Designing a minibinder against a DUF1801 domain-containing protein from Mycoplasmatota

The site posed a problem of mixed chemistry. Aromatic and aliphatic side chains, carried largely on strands, lay among loops rich in lysine and glycine. A binder had to cover the nonpolar surface while satisfying the charges and backbone groups around it, since burying a polar group without a partner is costly.

Target sequence: MSYSSIADYRLTLTEEQIWWFDHVRDYVLQKYPTLSFTLSYQRPMFKIKPKLFLMLGGGKNHFSIYTTDFDYVNTWKEKKIPGLKFGKSAVLFPLNKKEMITLAYQMCDEVIYRAN

Starting binder, a 76-residue minibinder: QSALLKELKRKKEMIEKEKEERRKIFEELIKKAKNPKEKERLKKQLDEVEDEMEDELWDVIVEIIVAEEAEAEEEQ

Modelled complex:
Amino acid sequence: MSYSSIADYRLTLTEEQIWWFDHVRDYVLQKYPTLSFTLSYQRPMFKIKPKLFLMLGGGKNHFSIYTTDFDYVNTWKEKKIPGLKFGKSAVLFPLNKKEMITLAYQMCDEVIYRAN
Amino acid sequence: QSALLKELKRKKEMIEKEKEERRKIFEELIKKAKNPKEKERLKKQLDEVEDEMEDELWDVIVEIIVAEEAEAEEEQ
């Protein structure tokens, strides 16, 4: 299905997915109010600068944050934090461990900080 | 670079096809399951498989975005 807005994307989410999405969205927009936050490539995306973004997604059991800062994602893999999974471009947060939301905030902050 | 983008798009298509094939296999297994407990176990397995493949797919999509931006810069 093709979404026309972030609001349409959000309508497809479960309550657990909405909790993570809203918390990350609200944290980033409150702290970095000038960042562009739009639907891009059919996913909600914070555009930080050319070639650098934070894209929000996930599945039935996890919330995902994707970034083009692959080196940063690699530094998280080396921490070996229990419960987290990783892709080349993503950190995957288990939906049922809401205490890990502060790690999602940390990722967003550090990717944005590294852009400067 | 054109070769890289072609390979990434081929990989994306392969993952999309594998996702659909795996879903069909699991749906058949769920239909044949002998009791409600086994059906539920299979549905949870399908959810996990689809989660993993969806994230693999989006990793490739991110790589495609990076490659497309690099090719656009070279053409200028």

All structures and binding effects described here were computed by a model, and none was measured in an experiment.

The starting binder presented its second helix to the site. Its acidic residues faced the target's Arg43, Lys51, Lys60 and Lys88, while its nonpolar residues met the target's Tyr41, Phe53, Met55, Tyr66 and Phe70. Each step mutated the baseline, meaning the best design up to that point.

Step 1. W58N replaced a tryptophan in the binder's second helix that lay against the target's Arg43, Met55 and Tyr66. The variant outperformed the starting design in silico and became the baseline. Asn58 still touched Met55 and Tyr66, and it hydrogen-bonded to Arg43 and Tyr66. The binder's Lys12 and Ile61 also reached the target's Tyr41, although the salt bridge from binder Asp47 to target Lys60 was lost. A small amide probably suited this partly polar spot and let the helix settle more closely.

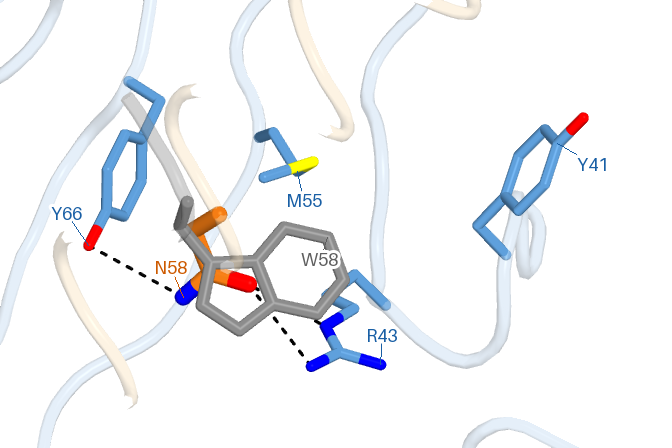
W58N beside target Tyr41, Arg43, Met55 and Tyr66, with the old side chain in gray, the new one in orange and target residues in blue. Each close-up shows one of several predicted models, with close polar atoms joined by dashes; the text goes by what most predictions agree on, which may be fewer bonds.

Step 2. D59E lengthened a binder acid that hydrogen-bonded to the backbone of the target's Lys88 and Ser89 and to the Ser89 side chain. This design was predicted to bind more tightly, and the mutation was carried forward. Glu59 kept those bonds and added contact with the target's Tyr66 and Ser89. The extra methylene probably let it cover more surface while its carboxylate still reached the loop.

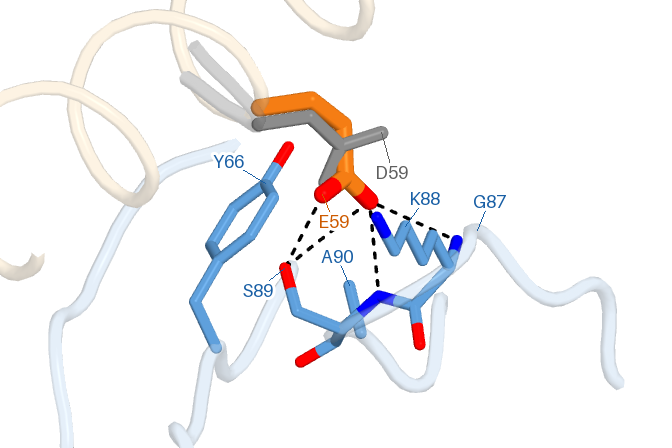
D59E beside target Tyr66 and the segment from Gly87 to Ala90.

Step 3. E59R reversed the charge of the binder glutamate that engaged the target's Tyr66, Lys88 and Ser89. The variant underperformed the baseline in silico by a wide margin and was dropped. Arg59 only grazed Tyr66 and Ser89, and the hydrogen bonds to the loop disappeared. Arginine cannot accept bonds from backbone NH groups as a carboxylate can, and its charge was probably unwelcome beside Lys88.

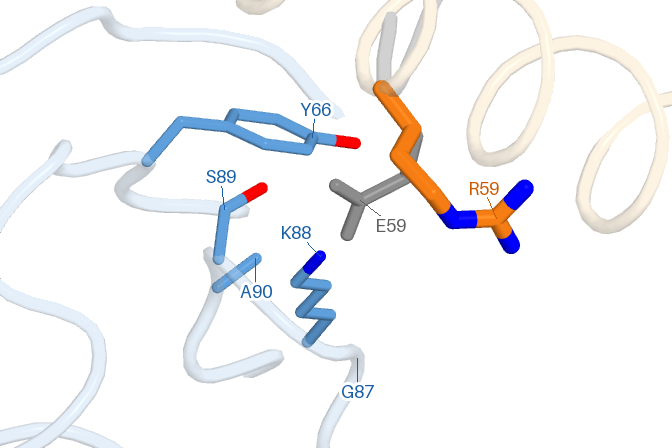
E59R beside target Tyr66, Lys88 and Ser89.

Step 4. E69K reversed a charge farther along the binder helix, where Glu69 touched the target's Lys51 and hydrogen-bonded to its backbone. Predicted binding was essentially unchanged, so the baseline stood. Lys69 lost the bond but rested against the target's Pro50 and Lys51. At this edge of the site, a flexible lysine could presumably keep its charge in solvent.

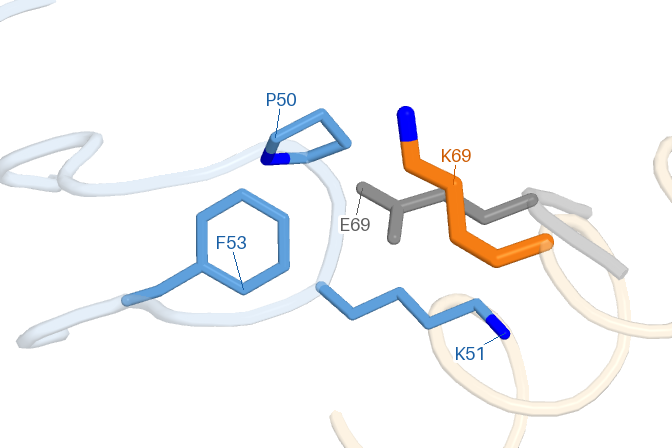
E69K beside target Pro50, Lys51 and Phe53.

Step 5. N58D put an acid in place of the binder asparagine that hydrogen-bonded to the target's Arg43 and touched Met55 and Tyr66. In silico it performed about as well as the baseline and was not kept. Asp58 formed a salt bridge with Arg43 and retained the other contacts. The higher cost of taking a charge out of water may have cancelled the benefit of pairing it.

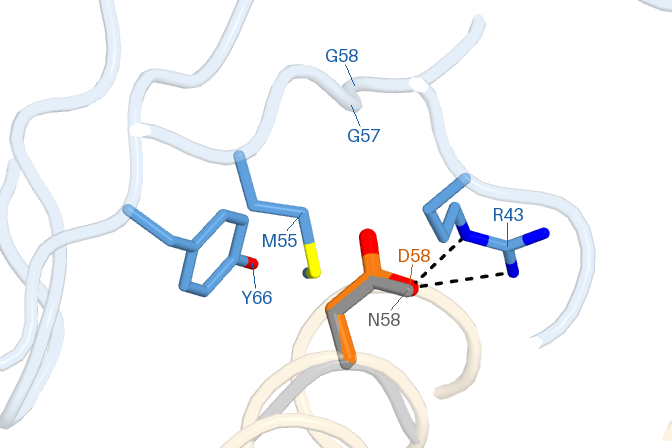
N58D beside target Arg43, Met55 and Tyr66.

Step 6. L57I moved the branch point of a leucine in the binder's second helix that only brushed the target's Arg43. The prediction hardly shifted, and Leu57 stayed. Isoleucine made equally marginal contact, which suggested that the target had little means of distinguishing the two shapes.

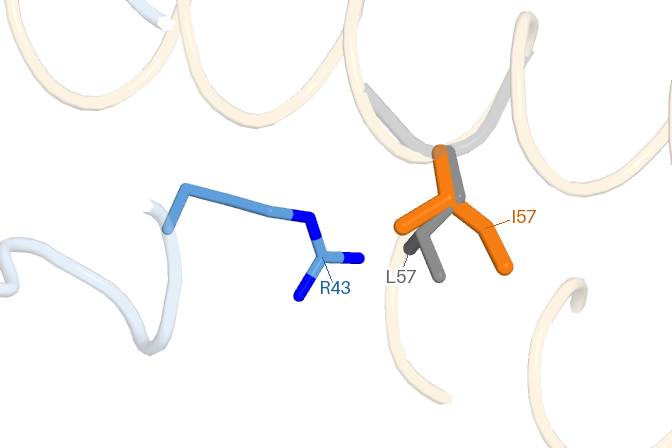
L57I near target Arg43.

Step 7. E69Y introduced an aromatic ring where the binder's glutamate bonded to the backbone of target Lys51. The variant was level with the baseline in silico and was set aside. Tyr69 lay against the target's Pro50 and Lys51 without that bond. There appeared to be room for a ring, but no pocket to reward one.

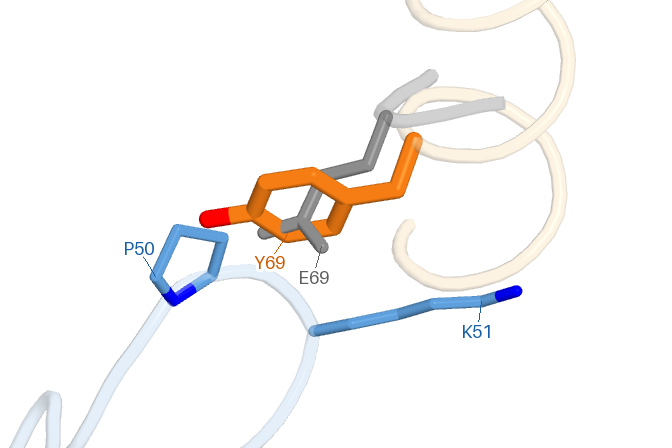
E69Y beside target Pro50 and Lys51.

Step 8. F26Y+N58S+E69V altered both binder helices. Phe26, in the first, had no lasting contact with the target, whereas Asn58 bonded to target Arg43 and Glu69 to the backbone of target Lys51. Together the mutations left predicted binding about the same, and none was adopted. Tyr26 stayed off the interface, Ser58 touched only the target's Tyr66, and Val69 met its Pro50 and Lys51. The Arg43 bond thus seemed dispensable, although compensation among the mutations could not be excluded.

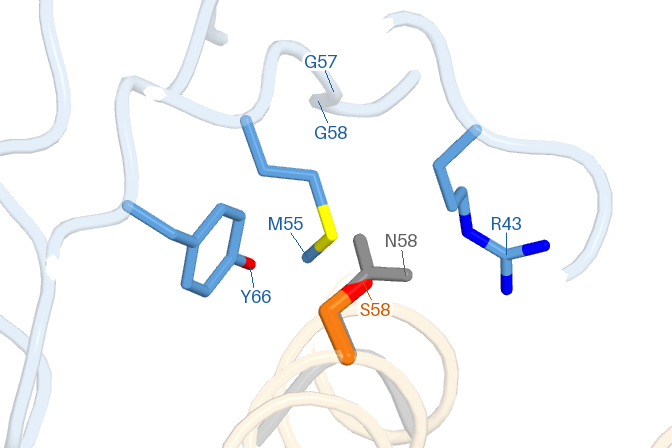
N58S beside target Arg43, Met55 and Tyr66.

Step 9. N58H placed an imidazole where the binder's asparagine met the target's Arg43, Met55 and Tyr66. The variant was predicted to bind more weakly and was discarded. His58 still hydrogen-bonded to Arg43 and touched Tyr66, but it contacted the target's Gly57 instead of Met55. Because the bond survived, the ring's size or shape was the likelier cause.

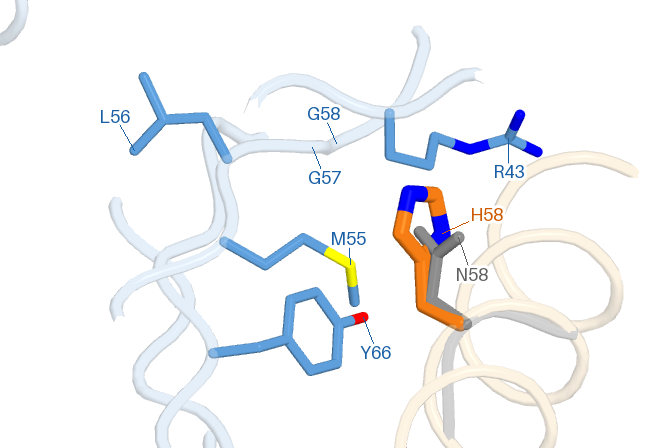
N58H beside target Arg43, Met55, Gly57 and Tyr66.

Step 10. E69Q neutralized the binder glutamate that bonded to the backbone of the target's Lys51. No clear difference emerged in silico, and the baseline was retained. Gln69 touched the target's Pro50 and Lys51 without the hydrogen bond, a further sign that neither bond nor charge contributed much here.

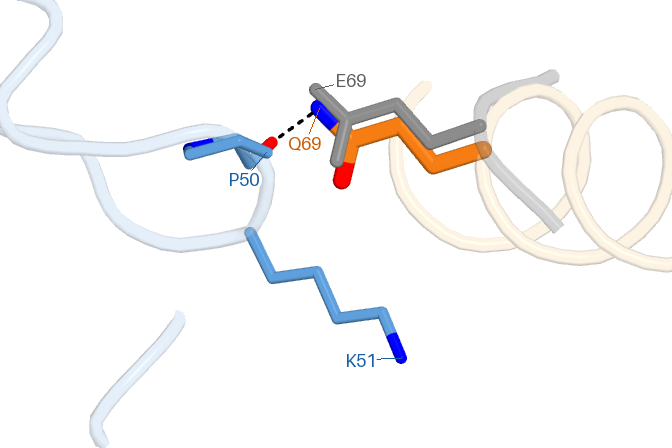
E69Q beside target Pro50 and Lys51.

Step 11. N58W restored the original tryptophan, now alongside binder Glu59, in place of the asparagine bonded to target Arg43. This design was predicted to bind far more weakly than the baseline and was dropped. Trp58 lay against the target's Arg43, Met55 and Tyr66 without a hydrogen bond. The binder's Lys12 and Ile61 lost contact with target Tyr41, and its Glu59 with target Tyr66. The bulky indole probably kept neighboring residues from seating, in line with steps 1 and 9.

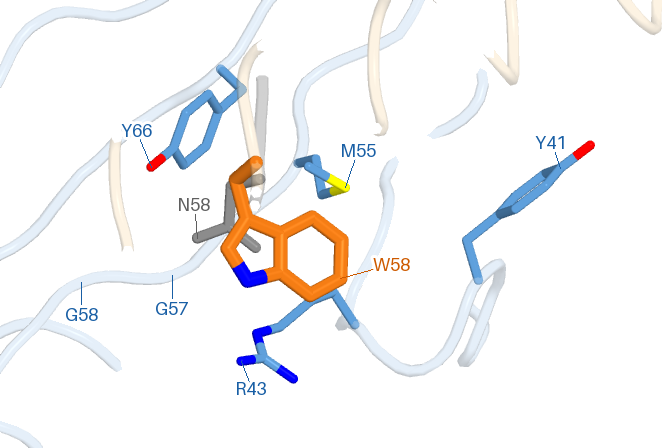
N58W beside target Tyr41, Arg43, Met55 and Tyr66.

Step 12. E7R+D47N+E48D changed Glu7 in the binder's first helix and two acids early in its second. Only Asp47 had a persistent target contact, with Lys60. The combination matched the baseline in silico and was not carried forward. Asn47 still touched Lys60, Asp48 skimmed the target's Asn61, and Arg7 remained clear of the target. These peripheral charges apparently mattered little, at least when changed together.

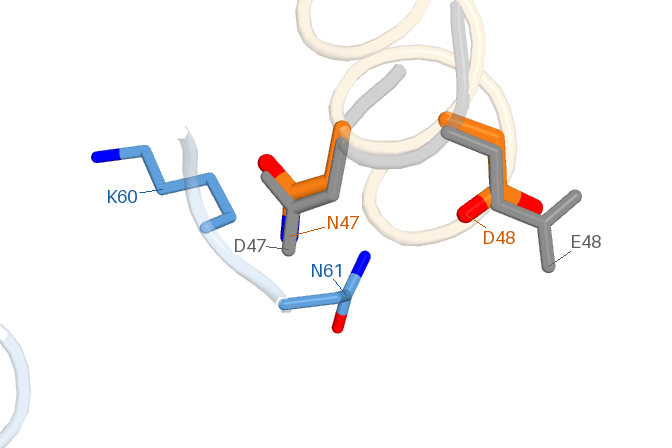
D47N+E48D near target Lys60 and Asn61.

Step 13. I65V shortened a binder side chain that rested on the target's Tyr41 and Phe53. Predicted affinity stayed about where it was, as did the baseline. Val65 kept both contacts and also met the target's Met45. This nonpolar patch seemed able to accommodate a somewhat smaller aliphatic group.

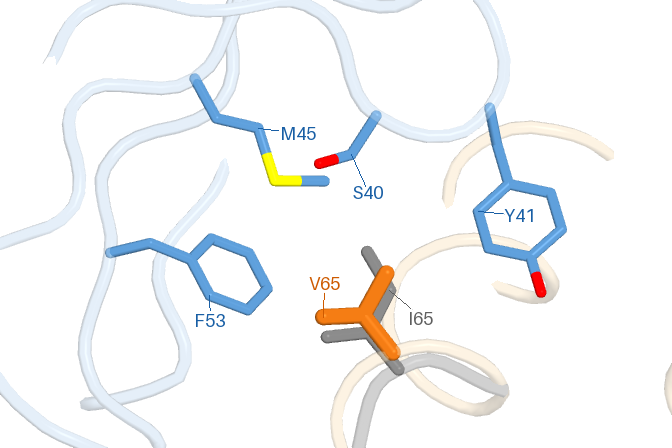
I65V beside target Tyr41, Met45 and Phe53.

Step 14. N58D+V60T+E69A changed three residues of the binder's second helix. Asn58 had bonded to target Arg43 and Glu69 to the backbone of target Lys51, while Val60 had no regular partner on the target. The variant was comparable to the baseline in silico and was not kept. Asp58 again formed a salt bridge with Arg43, Thr60 stayed out of contact, and Ala69 still touched Lys51. The result agreed with the tolerance already seen for single mutations at binder positions 58 and 69.

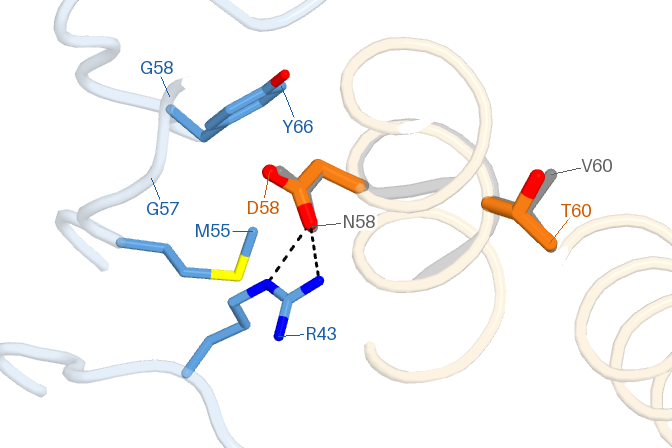
N58D+V60T with target Arg43, Met55 and Tyr66.

Step 15. K11R exchanged one basic residue for another in the binder's first helix, where Lys11 made no sustained contact with the target. The model predicted much the same binding, and the lysine stayed. Arg11 did not engage the target either, as might be expected of a conservative change away from the interface.

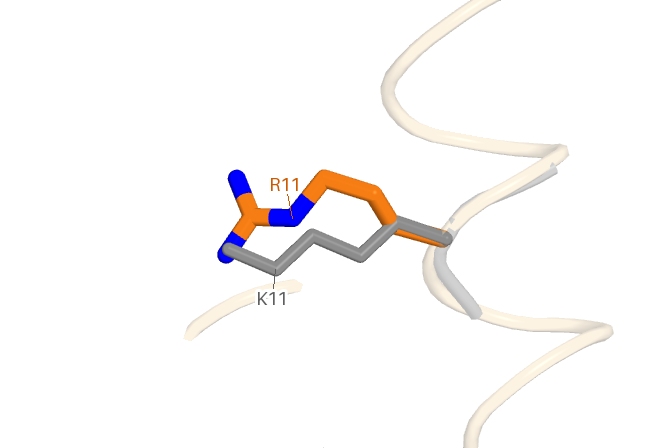
K11R, with no target residue close enough to be drawn.

Step 16. D55H+I65L+A67L mutated three positions in the binder's second helix. Asp55 had hydrogen-bonded to the target's His62, Ile65 had lain against its Tyr41 and Phe53, and Ala67 had no lasting target contact. The variant outperformed the baseline in silico, and all three mutations were carried forward. His55 hydrogen-bonded to the target's Tyr66 and touched both that residue and Leu92. Leu65 kept the isoleucine's partners, and Leu67 stayed off the interface. Nearby, binder Asp51 gained bonds to the backbone of target Gly59 and His62 while losing one to the Asn61 side chain. The new contacts around binder positions 51 and 55 offered a plausible explanation, and leucine may have steadied the helix, but no mutation was tested alone.

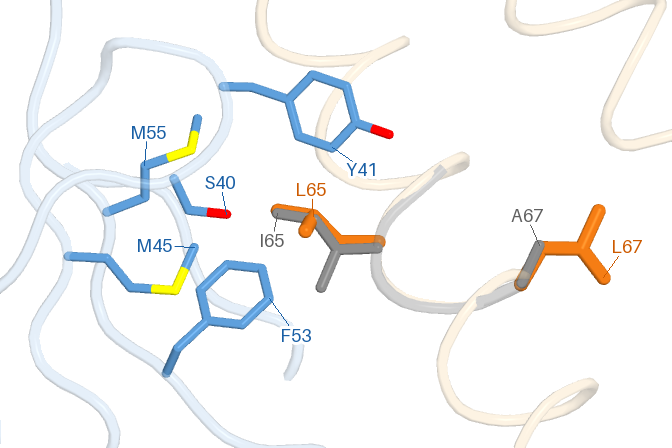
I65L+A67L with target Tyr41, Met45, Phe53 and Met55.

Step 17. D51L+V66Q+E69Y spanned much of the binding helix. Binder Asp51 had hydrogen-bonded to the backbone of the target's Gly59, Asn61 and His62 and to the His62 side chain. Binder Val66 had grazed target Thr68, and Glu69 had bonded to the backbone of target Lys51. The design was predicted to bind much more weakly and was discarded. Leu51 touched only His62, while Gln66 met the target's Thr68 and Phe70, and Tyr69 its Lys51 and Phe53. Since E69Y had been neutral on an earlier baseline, the loss of the Asp51 hydrogen bonds was the leading suspect, though V66Q could have contributed.

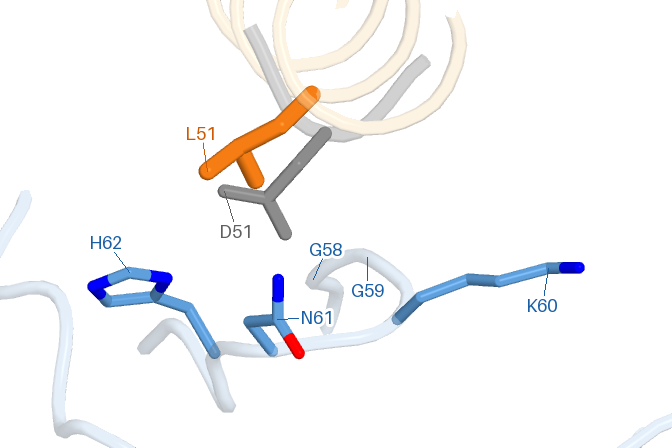
D51L beside the target segment from Gly58 to His62.

Step 18. D51T+E59V+E73I removed three binder acids. Asp51 had held the target's loop around Gly59 and Asn61, Glu59 had held its Lys88 and Ser89, and Glu73 had formed a salt bridge with its Lys51. The variant underperformed severely in silico and was dropped. The model could not place it on the target reliably, so no new contacts could be assigned. Losing polar anchors along the helix was a likely cause, and three β-branched replacements may also have weakened the helix itself.

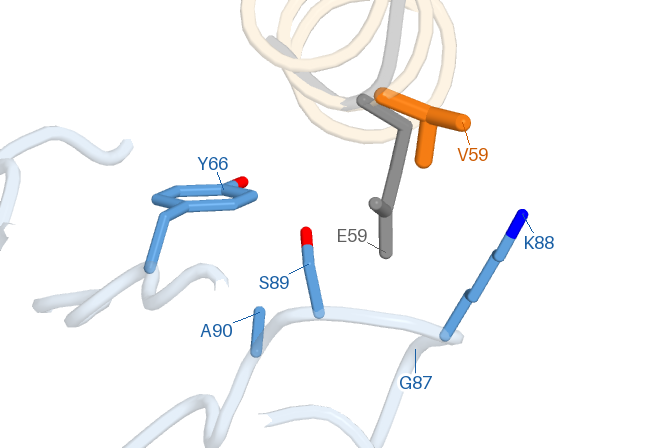
E59V beside target Tyr66, Lys88 and Ser89, with the variant laid onto the earlier design's pose.

Step 19. E54D+E59R+E73T changed the binder's Glu54 and Glu73, which formed salt bridges with target Arg43 and Lys51 respectively, and Glu59, which bonded to target Lys88 and Ser89. Far weaker binding was predicted, and the baseline stood. The shorter Asp54 no longer held any target residue, Arg59 only skimmed target Tyr66, and Thr73 scarcely reached Lys51. Binder Asp51 also lost several of its hydrogen bonds. E59R alone had caused a large loss in step 3, so the cost of the other two mutations remained unknown.

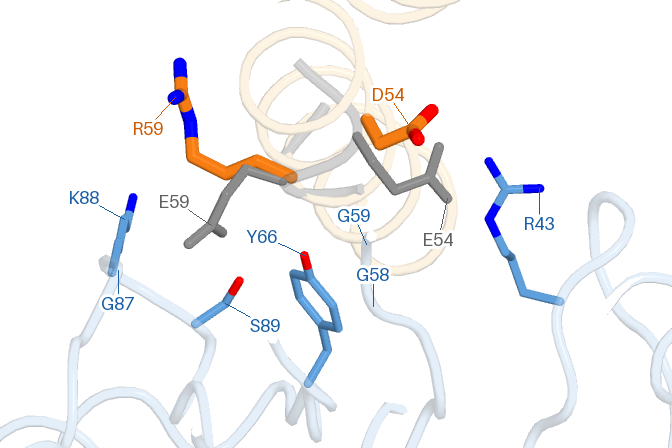
E59R+E54D with target Arg43, Tyr66, Lys88 and Ser89.

The best design came from step 16 and carried D55H+W58N+D59E+I65L+A67L. It was predicted to bind far more tightly than the starting binder, with a confidently modelled interface.

Final binder sequence: QSALLKELKRKKEMIEKEKEERRKIFEELIKKAKNPKEKERLKKQLDEVEDEMEHELNEVIVEILVLEEAEAEEEQ

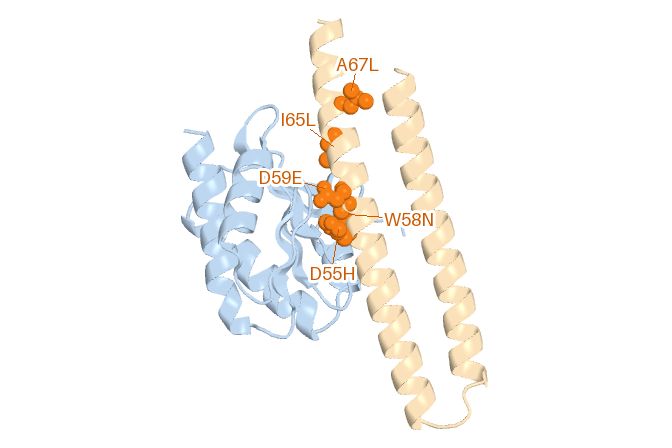
The whole final complex, with the target in pale blue, the binder in pale orange and side chains that differ from the start as orange spheres.

The predictions favored a helix with polar anchors on the target's loops and modestly sized side chains between them. The clearest preferences were at binder positions 58 and 59. Position 59 did best with glutamate, which bonded to target Lys88 and Ser89 while reaching Tyr66. Position 58, facing target Arg43, Met55 and Tyr66, favored a small polar residue: asparagine or aspartate, and possibly serine. Binder Asp51 appeared to be another anchor, on the target segment from Gly59 to His62, although it was only ever changed alongside other residues. The same caveat applied to His55 and to the salt bridges of Glu54 and Glu73.

Aliphatic residues at binder positions 61, 62 and 65 covered the target's Tyr41, Phe53, Met55 and Phe70, and isoleucine, valine and leucine all appeared acceptable at 65. Binder position 69 tolerated varied chemistry without any predicted gain, and the mutations tried in the first helix made no evident difference. The predictions argued against rings at position 58, arginine at 59 and, less directly, giving up the carboxylate at 51 or several interface acids at once.